The starting design was a 92-residue minibinder that laid its third helix across strands and loops of a cupin domain-containing protein from an unclassified Haladaptatus, with its second helix reaching a loop alongside. Every structure and binding outcome described here comes from computational prediction rather than measurement.

Target sequence: MTETPVPLVRRAADIEYEPVGAAEGMQKGVLLSEDQGAPHFAIRRFVLDPGASVPKHTNEVEHEQYVLAGEYTVGIGDEEYTVSAGDSLLIPAGVVHWYLNESDEEGSFLCAVPNGDNAIELVE

Starting binder sequence: QKLLSEEEKKFYRLMIKFIEAYEKIKERLKKAKGGKARLTKEEKKLVKELLRIRKEHKDEFEYYGANNKKLLYKFRRAKLRLQLILDKDEKR

Predicted structure:
């Protein structure tokens, strides 16, 4: 009740990016999460290389996204959207989505998710 | 001149197969009135086999594709689009 969270600034250079194994040309960097003491949500940054392709998948929790750079295609449910820097997206829990970066420039977005199991479930 | 291994050539040929399959199917479906055309049995069989091959050899496609990014990007697009087409057809 009285414990104050420890303040933290993570420097951009200290974020480790890992390929997303289910995807082609996508990297994920966890910016802040429970591991850094954030009690409710994680913020991640995803990078879509030129020509990146992320197959259909779902997540058990909603994803809220803000596009940082680039212009790319996102499928959400049965619809396709072209998104660009400054756009915001809501991908509800359980909704099928995919990404395709058809440009020769990098795309990227922030993604906020509730704490908990964030396993990706591929859709056959 | 043999600058590419036989395995690398195999994967480039497979990428081209994906691209050609996608373009041919896309064009046929585009010509169909009302957007109600279905995949033929032969198209469905081809698409399923191609997607199976890619699933089994994901790392090789990426490994060899790194040496020809223009082809790799076209292949990635074709692969995803073929999966989307197949899924839509099977939901009908």
């Amino acid at each position: 009740m009285t414990e104050t969270p420890v303040p933290l600034v993570r420097r951009a250079a200290d974020i480790e990016y890992e390929p997303v194994g289910a995807a082609e040309g996508m990297q994920k960097g966890v910016l802040l999460s429970e591991d850094q003491g954030a009690p409710h949500f994680a913020i991640r940054r995803f990078v879509l290389d030129p020509g990146a392709s992320v197959p259909k998948h779902t997540n058990e929790v909603e994803h809220e996204q803000y596009v940082l750079a680039g212009e790319y295609t996102v499928g959400i449910g049965d619809e396709e959207y072209t998104v660009s820097a400054g756009d915001s997206l809501l991908i509800p829990a359980g909704v099928v989505h995919w990404y395709l970066n058809e440009s020769d420039e990098e795309g990227s977005f922030l993604c906020a998710v509730p704490n908990g199991d964030n396993a990706i479930e591929l859709v056959e | 001149q043999k600058l590419l291994s036989e395995e690398e050539k195999k994967f480039y040929r497979l990428m081209i197969k994906f691209i050609e399959a996608y373009e041919k199917i896309k064009e046929r479906l585009k010509k169909a009135k009302g957007g109600k055309a279905r995949l033929t049995k032969e198209e469905k069989k081809l698409v399923k086999e191609l997607l199976r091959i890619r699933k089994e050899h994901k790392d090789e496609f990426e490994y060899y594709g790194a040496n020809n990014k223009k082809l790799l990007y076209k292949f990635r697009r074709a692969k995803l689009r073929l999966q989307l087409i197949l899924d839509k057809d099977e939901k009908r």

The binder's Arg54, Glu62, Arg76 and Lys79 surrounded target Glu24, while its Lys58 reached the backbone of target Gly21. Along helix 3, Tyr73 lay against target Pro50 and Gly51, and Leu80 and Leu84 covered the hydrophobic patch formed by target Trp98 and Leu100. Binder Arg77, Arg81 and Asp87 made salt bridges to target Glu102, Glu80 and Lys56, respectively.

For the binder in complex with the target, R76V was predicted to reduce affinity. Arg76 had rested against target Glu24 and hydrogen-bonded to the backbone of target Gly51. Valine is short and has no side-chain donor, so it probably could not link those loops, although the variant could not be placed reliably enough to tell.

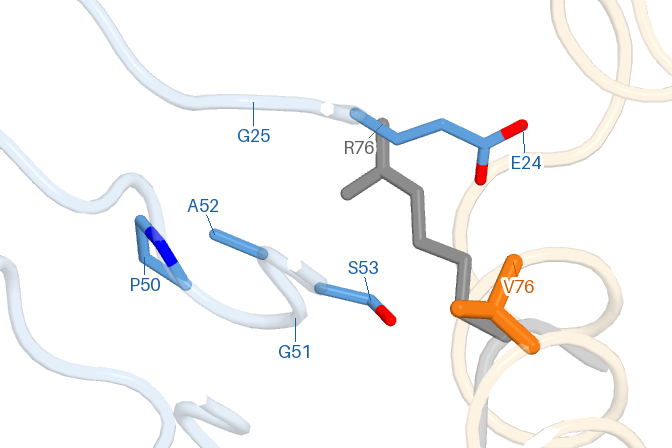
R76V near target Glu24 and Gly51, with the old side chain in gray, the new one in orange and target residues in blue. Here and below, any dashes link polar atoms that lie close in one sampled model; some don't hold up in repeat predictions, and the text doesn't count them.

The L80H variant was expected to leave the binder far better able to bind the target. Histidine preserved leucine's contacts with target Trp98 and Leu100 and added a hydrogen bond to target Ser53. A flat ring with polar nitrogens seems well suited to a hydrophobic patch bordered by a hydroxyl. This became the working design.

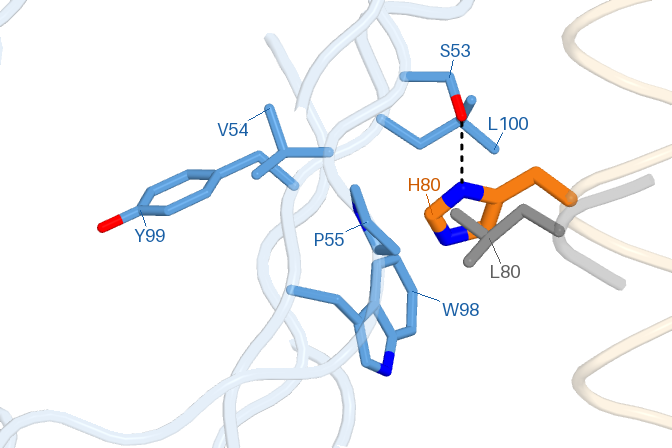
L80H beside target Ser53, Trp98 and Leu100.

Here K58R with Y73A raised predicted binding. On helix 2, Arg58 hydrogen-bonded to the backbone of target Ala23 as well as Gly21 and formed a salt bridge with Glu24, as its broad guanidinium group allows. Ala73 still touched target Pro50 but left Gly51, where binder Arg76 traded its hydrogen bond for packing. The variant did not separate the two mutations, and both were carried forward.

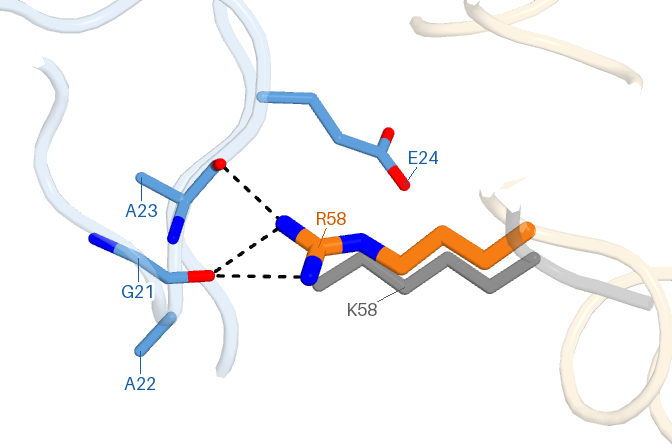
K58R at the target loop from Gly21 to Glu24.

R76Y with L84V was flagged in the prediction as probably far looser than the working design. Tyr76 still met target Glu24 and Gly51, and Val84 still met target Trp98, so the mutated sites explained little. Elsewhere, binder Arg58 lost its salt bridge, Glu62 its packing against target Glu24, and Ala73 its contact with target Pro50, suggesting that the binder had shifted.

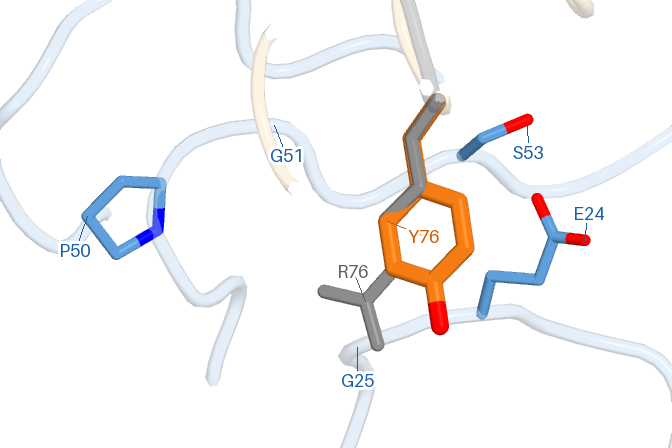
R76Y between target Glu24 and Gly51.

In the model, the A73S and D87Y variant seemed to bind less strongly than the working design. Ser73 added a hydrogen bond to the backbone of target Gly51, and Tyr87 lay against target Lys56 and Glu124. However, the salt bridges from binder Asp87 and Arg58 were gone, and the new contacts may not have repaid that loss.

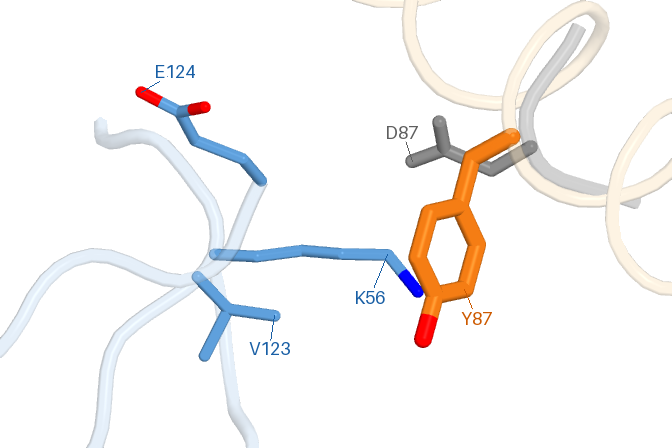
D87Y near target Lys56 and Glu124.

R54H with R76W was computed to be an affinity-enhancing change. On helix 2, His54 replaced a salt bridge to target Glu24 with a hydrogen bond and close packing. Trp76 spanned target Glu24, Gly25 and Gly51, plausibly because glycines leave backbone exposed for a broad indole to cover. Binder Arg77 also gave up its salt bridge to target Glu102 and gained hydrogen bonds to the backbone of Asn101 and Ser103. Both mutations entered the working design, their separate contributions unresolved.

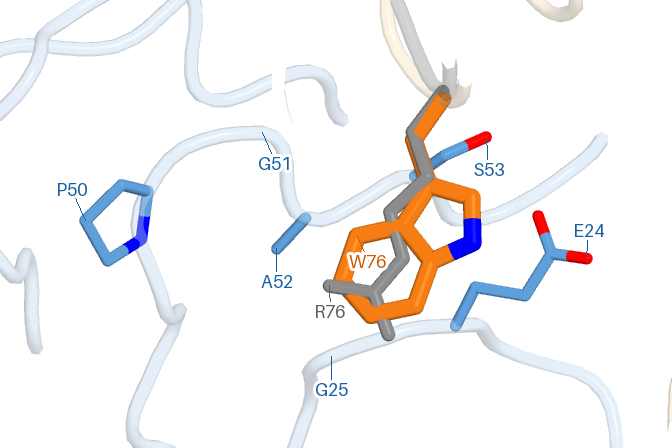
R76W among target Glu24, Gly25 and Gly51.

The R58S and L84I variant was predicted to leave the binder less able to bind. Ser58 made no lasting contact, presumably being too short to take over arginine's hold on target Gly21, Ala23 and Glu24. Ile84 stayed against target Trp98, though its different branching could also have mattered. New salt bridges elsewhere, including binder Lys88 to target Glu80, apparently did not compensate.

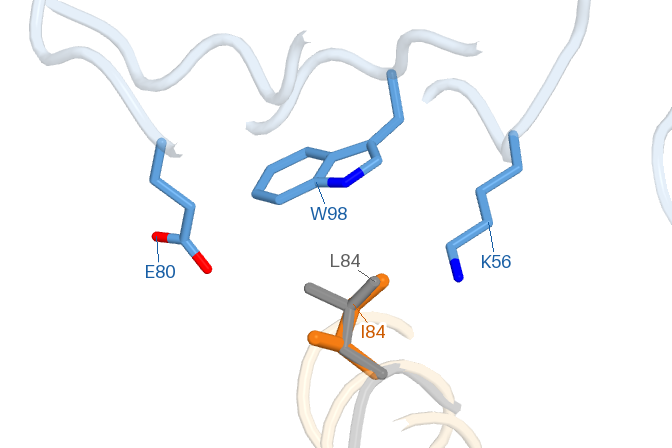
L84I with target Lys56, Glu80 and Trp98.

Here K55R kept modelled binding about steady. Lys55, on helix 2, only grazed target Glu124, and arginine found no stable partner. That fits an exchange of like charges at the margin of the interface, and the working design kept its lysine.

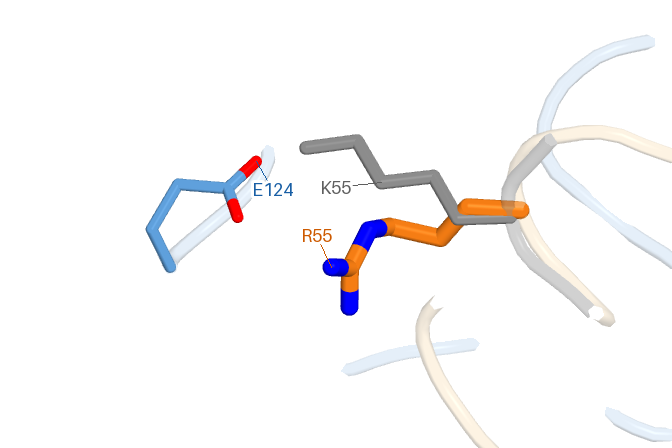
K55R near target Glu124.

The prediction flagged R81E with D87E as probably much looser than the working design. Arg81 had paired with target Glu80 and Glu102 while leaning on Leu100, and Asp87 had paired with target Lys56. Glutamate at 81 would face two acids, making repulsion a reasonable guess, but there was no dependable model of this complex and the longer side chain at 87 may have contributed.

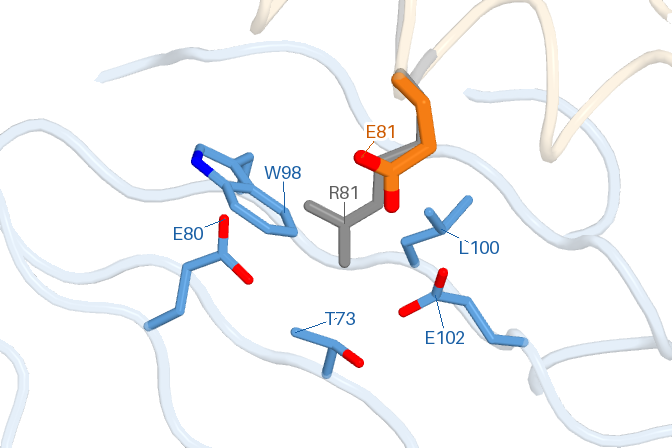
R81E laid onto the earlier design's pose, near target Glu80, Leu100 and Glu102.

The A73D variant appeared, by computation, to bind less strongly than the working design. Aspartate reached target Gly51 as well as Pro50, but neither offers a positive charge to balance a carboxylate. Binder His54 also lost its packing against target Glu24, and Arg77 its hydrogen bond to target Asn101, as though the larger residue had nudged the interface out of place.

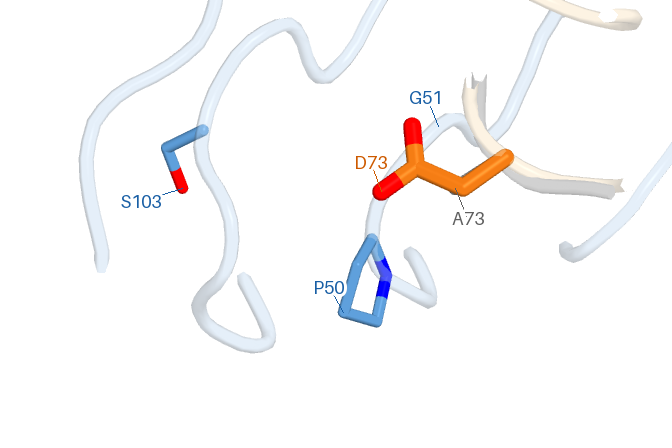
A73D beside target Pro50, Gly51 and Ser103.

R58K with H80M was an affinity-reducing change in the modelled complex. Lys58 kept the salt bridge to target Glu24 but lost the backbone hydrogen bonds. Met80 touched target Pro55 in addition to Ser53, Trp98 and Leu100, yet gave up the hydrogen bond to Ser53. Charge and bulk were thus roughly conserved, suggesting that the directional bonds mattered at one or both sites.

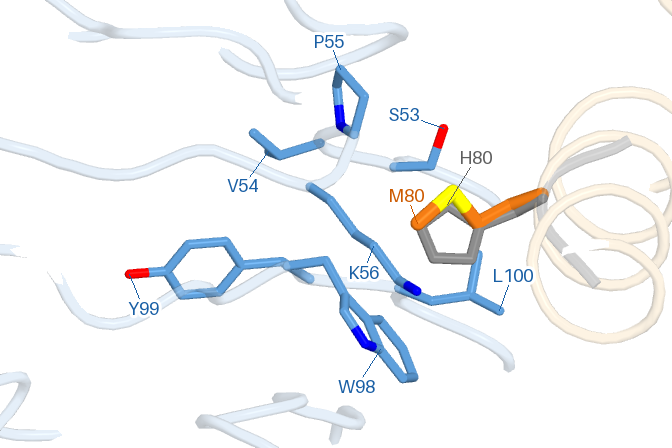
H80M among target Ser53, Pro55, Trp98 and Leu100.

The A73F and R77Y variant was expected to leave the binder far less able to bind. Its position on the target was too uncertain to read contacts from. Arg77 had engaged the target from Asn101 to Asp104 through backbone hydrogen bonds and a salt bridge to the aspartate. Tyrosine could hardly reproduce that network, and phenylalanine added bulk one helical turn away, where alanine had met target Pro50.

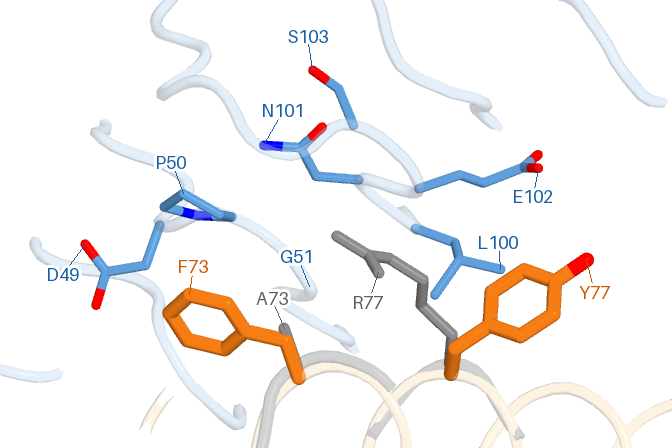
R77Y and A73F near target Pro50, Gly51 and Asn101 to Ser103.

Here R58Y with D87Y lowered computed binding. Tyr58 rested against target Glu24, and Tyr87 against target Lys56 and Glu124, each replacing a salt bridge with packing. Binder His54 also came away from target Glu24, and Lys79 lost its hydrogen bond to target Ser53. Neutral rings seem to have been poor substitutes for complementary charges.

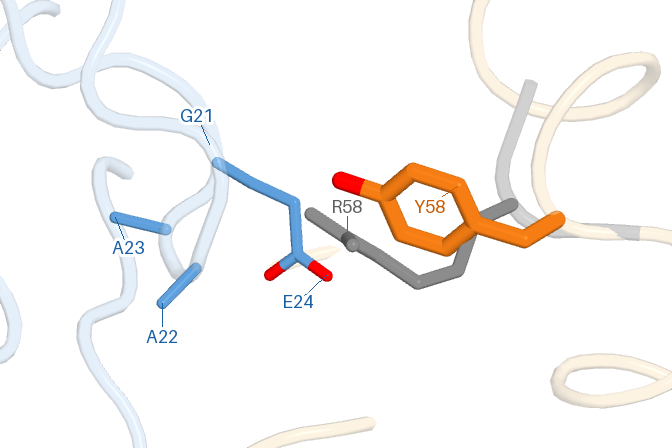
R58Y alongside target Gly21, Ala23 and Glu24.

A73Y, which restored the starting residue, was flagged by the model as probably looser than the working design. Tyrosine regained contact with target Gly51, but binder Arg77 lost its contacts with target Gly51 and Asn101, and His54 its packing against target Glu24. The resemblance to A73D suggests that a small residue here leaves room for Arg77, and that Y73A contributed to the earlier gain.

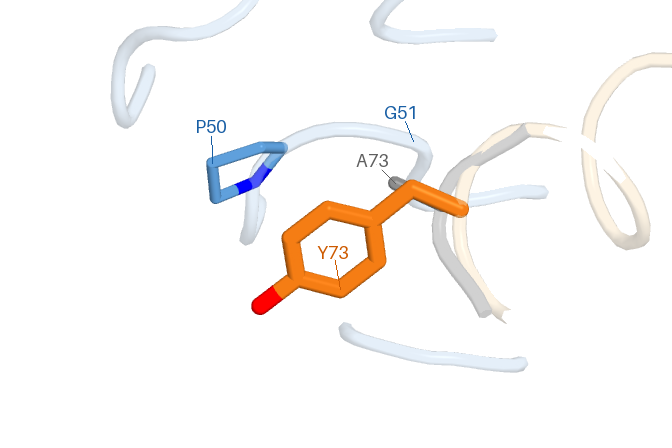
A73Y next to target Pro50 and Gly51.

The R58K and K79E variant seemed, in the prediction, to bind less strongly than the working design. Lys58 merely lay against target Glu24. Lys79 had made a salt bridge to that glutamate and a hydrogen bond to target Ser53, whereas Glu79 only brushed the serine. Target Glu24 thus lost its salt bridges and gained an acidic neighbour, a likely source of the penalty.

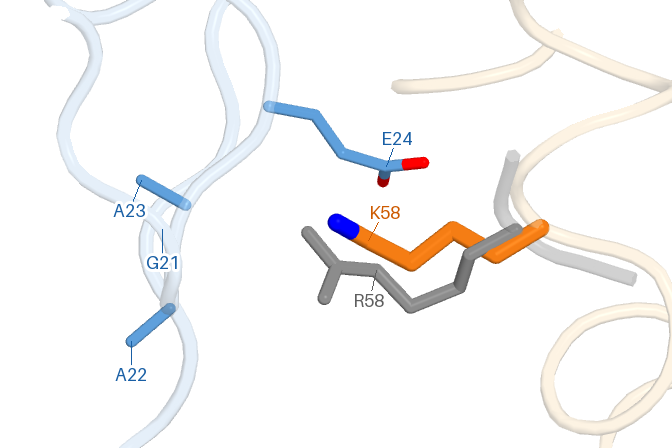
R58K by the target loop from Gly21 to Glu24.

H80N with D87G was predicted to reduce affinity sharply. No trustworthy arrangement of the complex emerged, so any explanation rests on the old contacts. Asparagine can form hydrogen bonds but would cover less of target Trp98 and Leu100 than histidine did. Glycine removed the charge that had paired with target Lys56 and may also have destabilized helix 3.

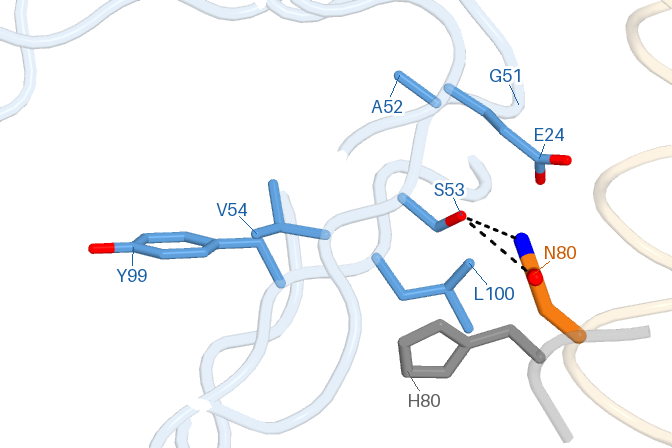
H80N near target Ser53 and Leu100.

The H54Q and K79G variant was computed to leave the binder much less able to bind. Neither new residue held on to the target, whereas His54 and Lys79 had both engaged target Glu24 and the lysine had also reached Ser53. Binder Trp76 slipped off target Gly25 and Gly51, and Ala73 off target Pro50. Lost anchoring and a flexible glycine within the helix could each have caused this wider loosening.

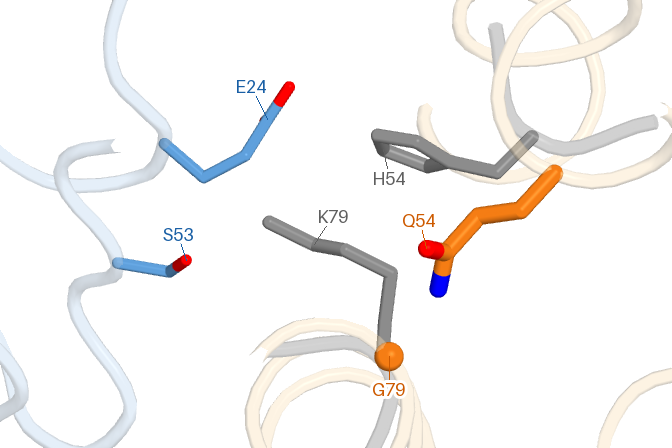
K79G and H54Q with target Glu24 and Ser53.

Here R58N with R77L lowered predicted binding. Asn58 scarcely reached target Glu24, and Leu77 retained only packing against target Glu102. Both arginines had combined a salt bridge with hydrogen bonds to the target backbone, which these shorter, neutral side chains apparently could not replace.

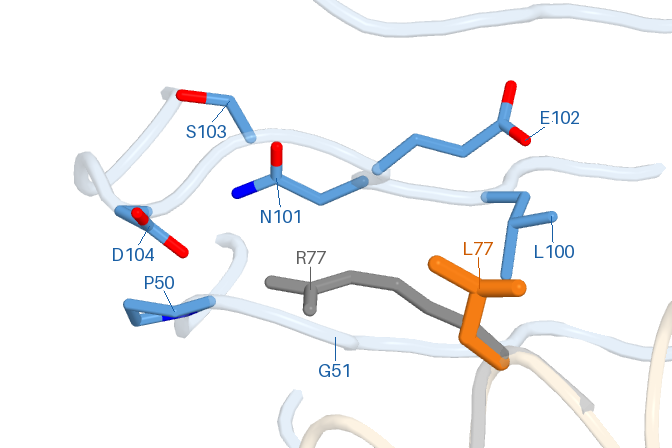
R77L facing target Asn101, Glu102, Ser103 and Asp104.

The best design overall carried R54H, K58R, Y73A, R76W and L80H. It was predicted to bind far better than the starting design, with a confidently modelled interface.

Final binder sequence: QKLLSEEEKKFYRLMIKFIEAYEKIKERLKKAKGGKARLTKEEKKLVKELLRIHKEHRDEFEYYGANNKKLLAKFWRAKHRLQLILDKDEKR

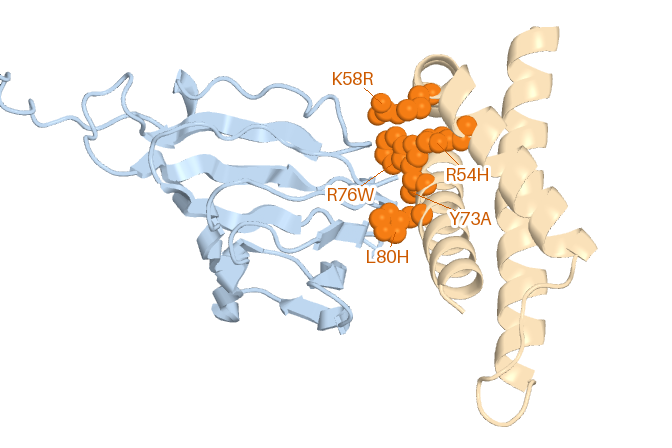
The whole final complex, with the target in pale blue, the binder in pale orange and side chains that differ from the start as orange spheres.

Taken together, the predictions favored a binder that surrounds target Glu24 with hydrogen-bond donors and positive charge, supplied by His54, Arg58 and Lys79, and lays Trp76 across the neighbouring glycines. The clearest single gain came from binder His80, which covered target Trp98 and Leu100 while bonding to Ser53, with binder Leu84 completing the hydrophobic contact. Around that patch they favored complementary charges: binder Arg77 at target Asp104 and the adjacent backbone, Arg81 at target Glu80 and Glu102, and Asp87 at target Lys56. Binder Lys91 also paired with target Asp78 but was never varied.

The predictions disfavored valine at binder position 76, and a bulky or acidic residue in place of alanine at 73. They also went against variants that put acids at 79 or 81, introduced glycine into helix 3, or replaced the arginines at 58 and 77, although those lessons came from paired mutations and are less certain for any one position. Extra packing was generally not favored when it came at the cost of the polar network holding the target's loops.